A nanobody against a bacterial UPF0033 protein

The target was a bacterial UPF0033 domain-containing protein, or possibly one domain of it. The site ran along a helix that mixes hydrophobic and charged side chains, and spilled onto the loops at either end and a stretch near the N-terminus.

Target sequence: MHDVTATLDITREVCPMTYVRTKLKLESLGSGAVLEVFLKGSEPLKNVPRSAREEGHEVLALEPRPDGTHRLLLRKQGR

Starting nanobody: EVQLLESGGGEVQPGGSLRLSCAASGFTLSSADMSWYRQAPGKQREWVSTIDSDGDTDYAESVKGRFTISRDNAKNTLYLQMSSLRAEDTAVYYCAALLIYFRGSSPYGFTLKKYWGQGTLVTVKP

The two are predicted to dock like this:
């Protein structure tokens, strides 16, 4: 289990605000921070982890939840 | 023009407290993600705490329970209340604002820009 630094719920957001909010939150945290993201839908499930990896961040976990959402854990890499 | 002006730094004994302030101008503070960073001599600048535009607060593990970030939207001012100060907290503390700029009506054309204050020195003396 990773200690979570911050949590972001984007289950009510639609593309591209799902990624905009995720990127904004990651940029506001320090290197090594762990961001827990709750997301819903096939588009955010595909694009948010992919975009985070493209920015150099680590995807620690992506887990389905009983309510049809997913729990994504990201570690902010870099400075 | 965006400006951030820190104040409140000084010398304090171990276990003491200080309150840092960051006066913001050129933008509405509550529309930005606001952060404190610090840099000790010979070390890289490290993140301390963030208050996002929704008012959610996050802290580095090394300061959790000792530091409190807050803001006063009417005064357009960010604060860091530091307590239980230790020698390792000695650093120059910087205020930072993270602003989002959209180009046109498309959210795909956005830019994030980080602005920094000049810093205020906190020294925890033995």
């Amino acid at each position: 289990m990773h200690d979570v630094t911050a949590t972001l719920d984007i289950t009510r957001e639609v593309c591209p605000m799902t990624y905009v909010r995720t990127k904004l939150k990651l940029e506001s945290l320090g290197s090594g921070a762990v961001l827990e993201v709750f997301l819903k839908g096939s588009e955010p499930l595909k694009n948010v982890p992919r975009s985070a990896r493209e920015e150099g961040h680590e995807v620690l976990a992506l887990e389905p939840r009983p309510d049809g959402t997913h729990r994504l854990l990201l570690r902010k890499q870099g400075r | 023009e965006v400006q951030l002006l820190e104040s409140g730094g000084g010398e304090v004994q171990p276990g003491g407290s200080l309150r840092l302030s960051c006066a913001a101008s050129g933008f509405t503070l509550s529309s930005a993600d606001m952060s404190w960073y610090r840099q000790a001599p010979g070390k890289q600048r490290e993140w301390v705490s963030t208050i996002d535009s929704d008012g959610d607060t996050d802290y580095a593990e090394s300061v959790k329970g000792r530091f409190t970030i807050s803001r006063d939207n009417a005064k357009n001012t960010l604060y860091l209340q530091m307590s239980s100060l230790r020698a390792e907290d000695t650093a120059v503390y910087y205020c930072a604002a993270l602003l989002i700029y959209f180009r046109g009506s498309s959210p795909y054309g956005f830019t994030l820009k980080k602005y920094w204050g000049q810093g205020t020195l906190v020294t925890v003396k033995p």

Residues are numbered sequentially along each chain, not by an antibody scheme. Every structure and effect on binding here was computed, so each is at best a reasonable guess and none is a measurement. Each step was made on, and compared with, the best sequence up to that point, which I call the working design.

The first step was D52P, in CDR2 of the binder, where the aspartate formed a salt bridge with target K25. The sequence containing it was predicted to bind more loosely, and it could not be placed reliably on the target. Proline has no charge to offer the lysine and also restricts the backbone, and either change could have been responsible.

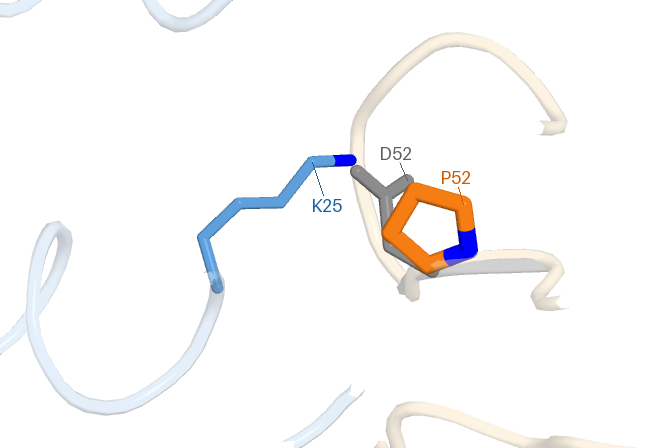
D52P laid onto the working design's pose near target K25, with the old side chain gray, the new one orange and the target blue. Dashes in these pictures mark polar contacts in a single prediction; only those that persist from model to model count as bonds in the text.

L98R changed a CDR3 leucine that rested against L24, E27 and S28 of the target helix. With this mutation, binding was likely to be far poorer, and no dependable arrangement of the complex emerged. Arginine might in principle pair with target E27, but the position probably needed a nonpolar surface against the helix.

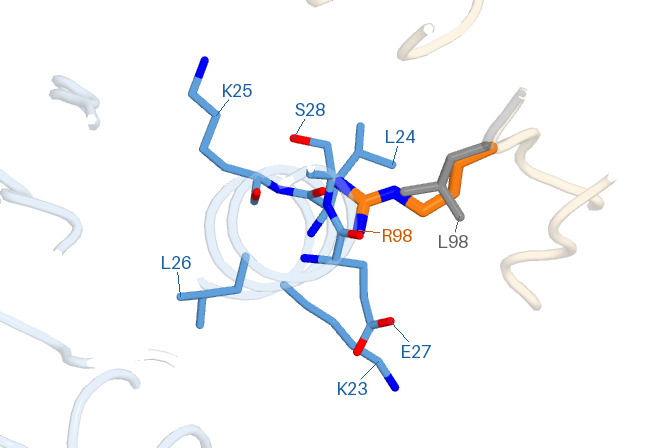
L98R overlaid on the working design's pose, with target K23, L24, K25, L26, E27 and S28.

L98D/Y108D put aspartate in place of that same leucine and of a CDR3 tyrosine that lay against target P16. Predicted binding went down relative to the working design, and the binder's position became uncertain. Trading large contact surfaces for small carboxylates plausibly cost packing, though the loss could not be divided between the mutations.

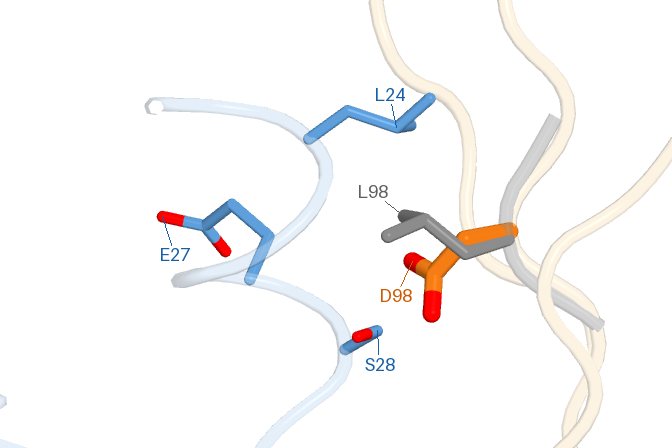
L98D superimposed on the working design's pose, beside target L24, E27 and S28.

Y108R changed only the binder tyrosine that met target P16. The binder bearing it was modelled to engage the target about as tightly as the working design, and the mutation was not kept. The arginine merely grazed target Y19, which suggested that the tyrosine's contact with the proline had been modest or replaceable.

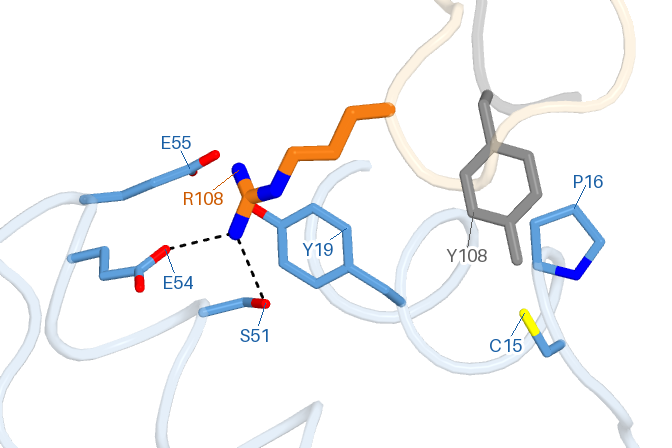
Y108R with target C15, P16, Y19, S51, E54 and E55.

T50W/D52E altered CDR2, where T50 sat against target S28 and hydrogen-bonded to its backbone, and D52 paired with target K25. Affinity was expected to decrease sharply, and the prediction gave no trustworthy complex. Glutamate keeps the charge, so I suspected the bulky tryptophan in place of a small hydrogen-bonding residue, but neither mutation was tried alone.

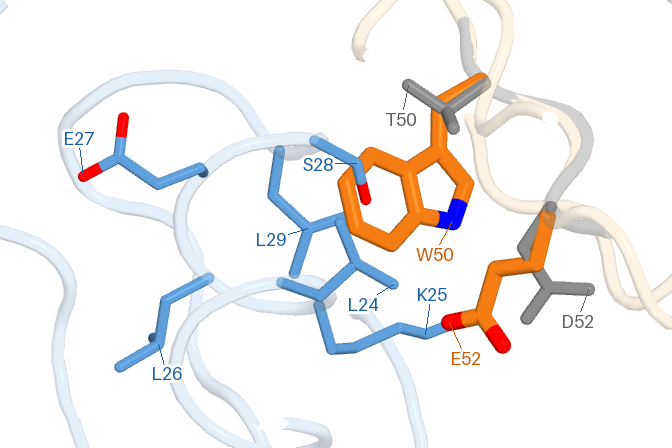
T50W/D52E laid onto the working design's pose, with target L24, K25, L26, E27, S28 and L29.

L98W/L112P replaced two CDR3 leucines. Both touched target L24 and E27, with L98 also reaching target S28 and L112 target K23. The result was likely a poorer binder than the working design, with no well-defined placement. Tryptophan may have been too large, or proline may have distorted the loop.

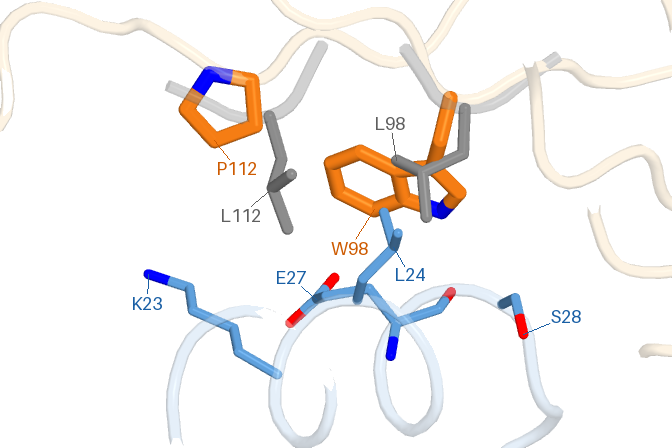
L98W/L112P overlaid on the working design's pose, with target K23, L24, E27 and S28.

L112T changed just the binder leucine lying across target K23, L24 and E27. This sequence was predicted to bind much more loosely, and its docking was unresolved. Lysine and glutamate have hydrocarbon stems beneath their charged tips, and together with target L24 these can form a greasy patch. Threonine was probably too short and polar to cover it, although that does not explain why the preceding pair, with proline here, lost less.

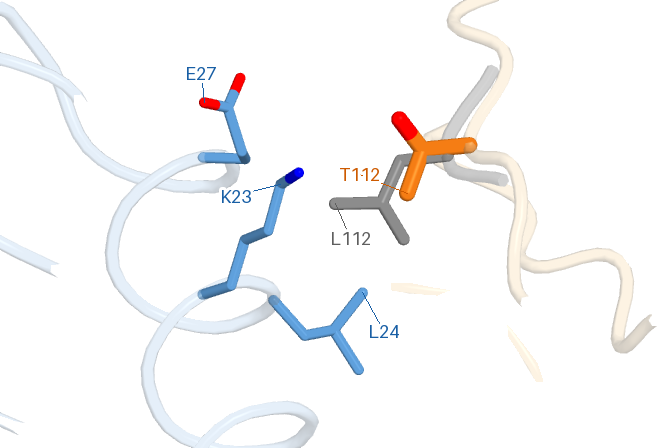
L112T superimposed on the working design's pose, beside target K23, L24 and E27.

I100L swapped a CDR3 isoleucine, which only brushed target V20, for its isomer. Binding was predicted to be better, and I100L entered the working design. The leucine now packed properly against V20. Moving the branch one carbon farther from the backbone presumably put the same nonpolar bulk where the valine could meet it.

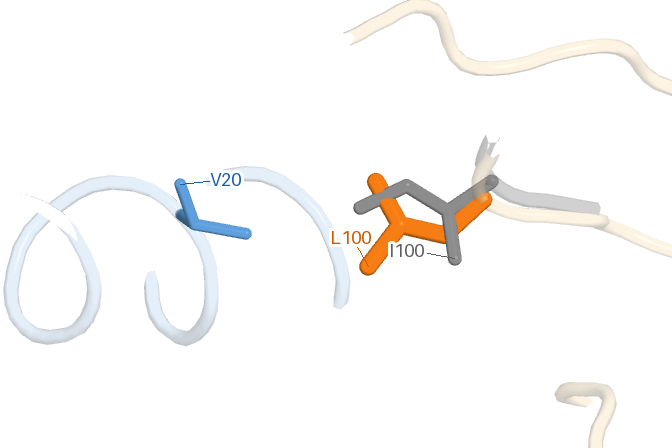
I100L beside target V20.

D58N/Y108W touched both ends of the site. Binder D58, in CDR2, lay against target A6 and L29 and formed a salt bridge with K25, while binder Y108 met target P16. Computed binding went up, and both mutations were carried forward. The asparagine kept the packing and exchanged the salt bridge for a hydrogen bond to K25, and the tryptophan covered target C15 as well as P16. The neutral amide or the broader ring could have helped, but this step did not separate them.

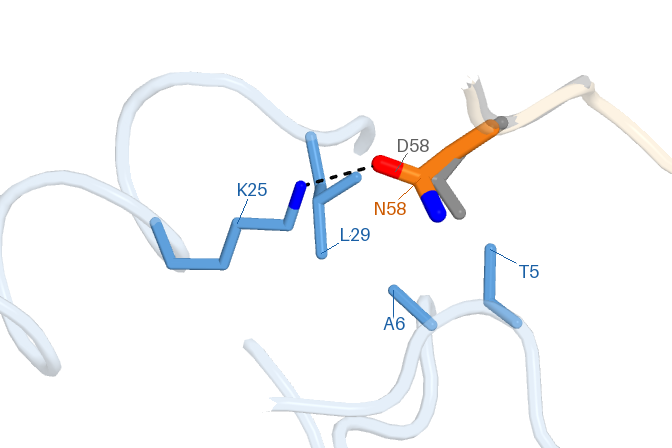
D58N with target T5, A6, K25 and L29.

L98K put lysine where the binder's leucine contacted target L24, E27 and S28. This binder was predicted to engage the target far less tightly than the working design, and it found no convincing position. The result echoed the arginine and suggested that a charge was unwelcome here, even with a target glutamate close by.

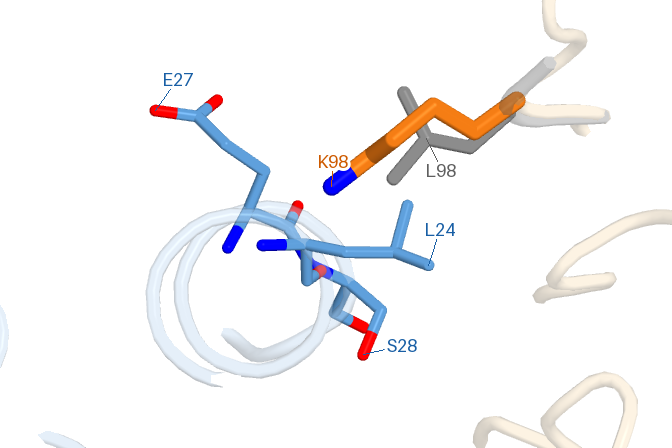
L98K laid onto the working design's pose, with target L24, E27 and S28.

L98F offered the same patch an aromatic ring in place of the leucine. Affinity was expected to stay about where it was, and the leucine was retained. The phenylalanine touched target E27 and S28 but not L24, which binder L100 picked up. Binder S35 gained a hydrogen bond to the target S28 backbone, binder K114 traded its hydrogen bond to the target E27 backbone for a salt bridge with that residue, and binder F110 lost target Y19. The interface apparently accommodated another hydrophobic residue, with gains and losses roughly cancelling.

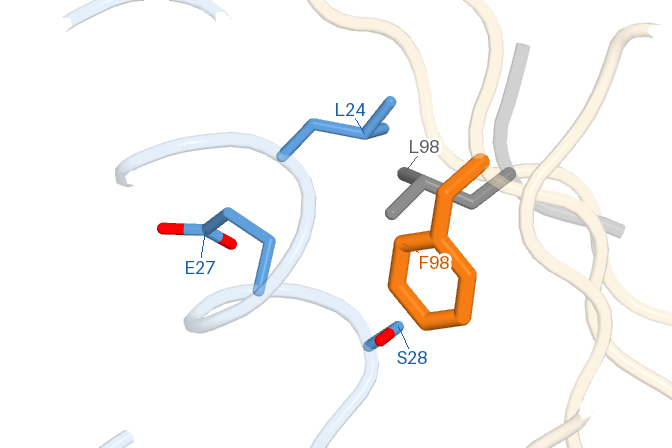
L98F beside target L24, E27 and S28.

D56W replaced a CDR2 aspartate that made only glancing contact with target K25. The prediction was for a far poorer binder, with no reliable binding geometry. So slight a contact hardly explained so large a loss. The indole may have crowded the interface, or the aspartate may have mattered through its charge or its effect on the loop's shape.

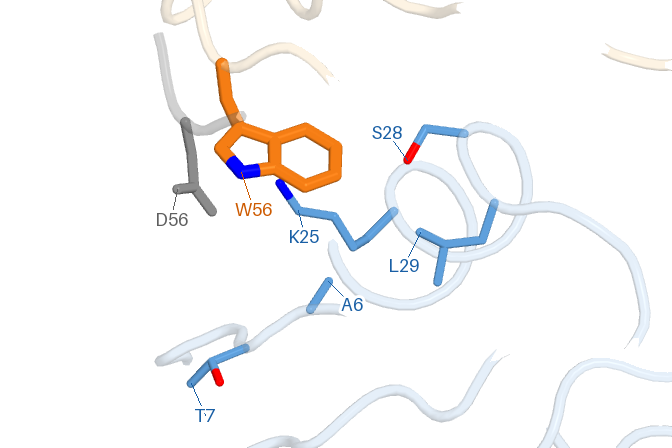
D56W with target A6, T7, K25, S28 and L29.

W108Y/F110V reduced two CDR3 side chains, the tryptophan on target C15 and P16 and the phenylalanine spanning target Y19, V20 and K23. The sequence containing them was predicted to bind much more loosely. The tyrosine scarcely reached P16, and the valine held only V20. Binder L100 also lost target V20 and binder K114 its hydrogen bond to the target E27 backbone, although binder T50 gained packing against target S28. Tyrosine had served at 108 earlier, so I suspected the missing phenyl ring, but F110V was not isolated.

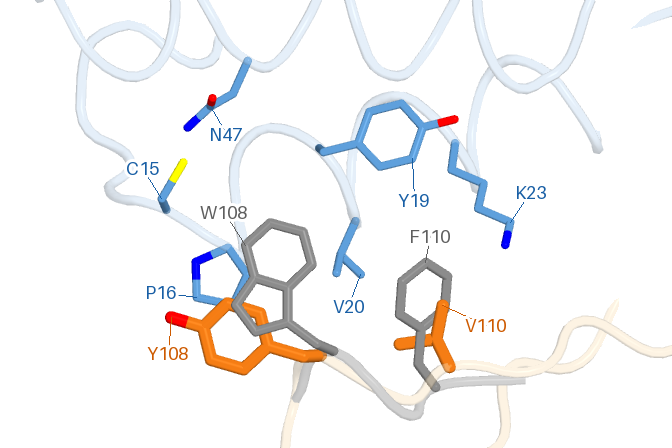
W108Y/F110V with target C15, P16, Y19, V20, K23 and N47.

P107D changed a CDR3 proline that rested on target P16. With this mutation, binding was likely to be poorer. The aspartate was left just skimming P16, probably because a carboxylate is a poor partner for a nonpolar ring. The loop may also have lost useful stiffness.

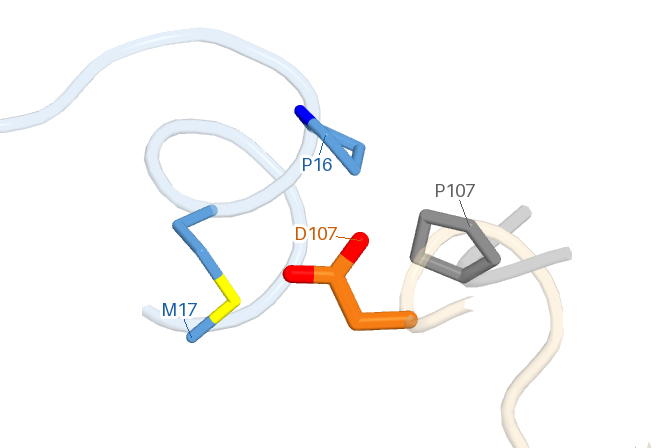
P107D near target P16 and M17.

N58Q/P107T replaced that proline along with the binder asparagine that touched target A6 and L29 and hydrogen-bonded to K25. Predicted binding fell steeply against the working design. Yet the glutamine kept those interactions and added target T5, while the threonine touched both P16 and M17 of the target. The contacts did not explain the result, and neither mutation could be singled out.

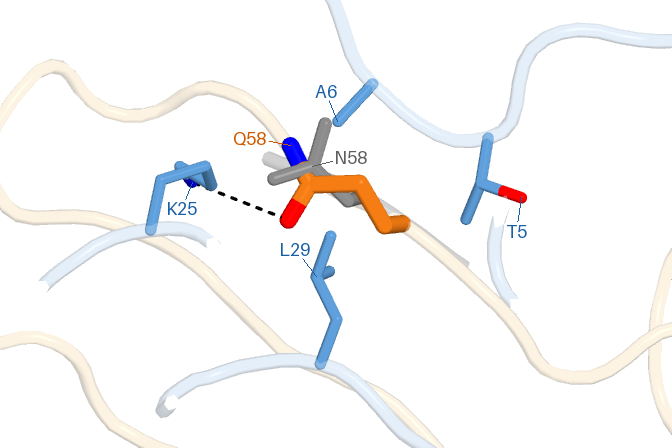
N58Q with target T5, A6, K25 and L29.

L112I exchanged the binder leucine on target K23, L24 and E27 for its isomer. The binder bearing it was modelled to engage the target more tightly, and it became the working design. The isoleucine touched the same residues, and binder K114 actually lost its hydrogen bond to the target E27 backbone, so no new contact accounted for the gain. A closer fit was a plausible reason. Threonine is also beta-branched, so branching alone was unlikely to be enough without the nonpolar bulk.

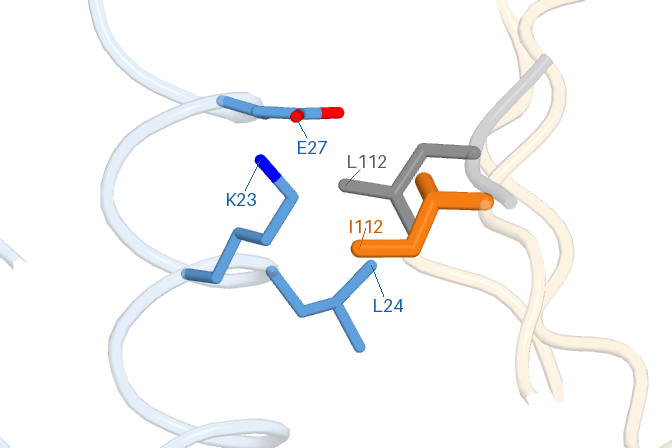
L112I beside target K23, L24 and E27.

N58D restored the starting aspartate. In the working design, binder N58 lay against target A6 and L29 and hydrogen-bonded to K25 and, by now, to the backbone of target T5. Affinity was expected to decrease greatly, and the asparagine stayed. The aspartate kept the packing and regained the salt bridge with K25, but lost the bond to T5. An amide can donate a hydrogen bond to a backbone carbonyl and a carboxylate cannot, and binder D52 already supplied K25 with a countercharge. Whatever the cause, this step isolated a predicted preference for asparagine in this background.

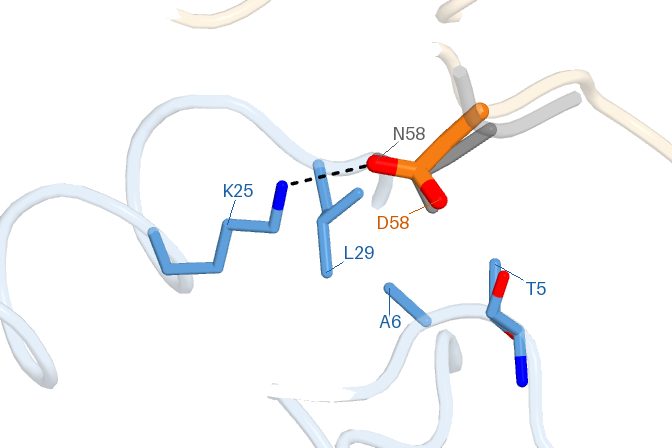
N58D with target T5, A6, K25 and L29.

The best design overall was the starting sequence with D58N/I100L/Y108W/L112I. It was predicted to bind far better than the start, and its interface was modelled with confidence.

Final nanobody: EVQLLESGGGEVQPGGSLRLSCAASGFTLSSADMSWYRQAPGKQREWVSTIDSDGDTNYAESVKGRFTISRDNAKNTLYLQMSSLRAEDTAVYYCAALLLYFRGSSPWGFTIKKYWGQGTLVTVKP

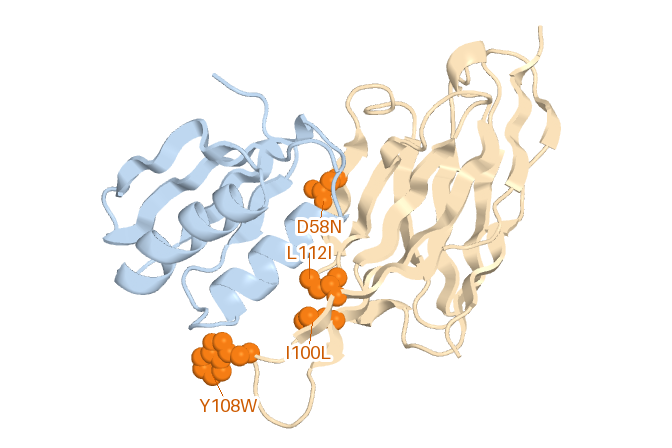
The whole final complex, with the target pale blue, the binder pale orange and the side chains that differ from the start as orange spheres.

Taken together, the predictions favored a binder that laid a hydrophobic CDR3 along the target helix. That meant leucine or phenylalanine at 98 near target E27 and S28, leucine at 100 on target V20, and isoleucine at 112 across target K23, L24 and E27. The best design also kept phenylalanine at 110 over target Y19, V20 and K23, and at 102 on target M17. Against target P16, proline was favored at 107. Position 108 seemed more tolerant, and its tryptophan was never shown to help on its own.

Around target K25 and S28, the predictions favored compact polar side chains in CDR2, most clearly asparagine at 58. The best design retained threonine at 50 for the target S28 backbone and aspartates at 52 and 54 for target K25 and R21, with the unvaried framework W47 covering target T5, L29 and G30. The predictions argued against a charge at 98, threonine at 112, aspartate at 58 or 107, proline at 52 and tryptophan at 56. On this surface they rewarded small adjustments of shape and hydrogen bonding, and an extra contact or salt bridge was no guarantee of better predicted binding.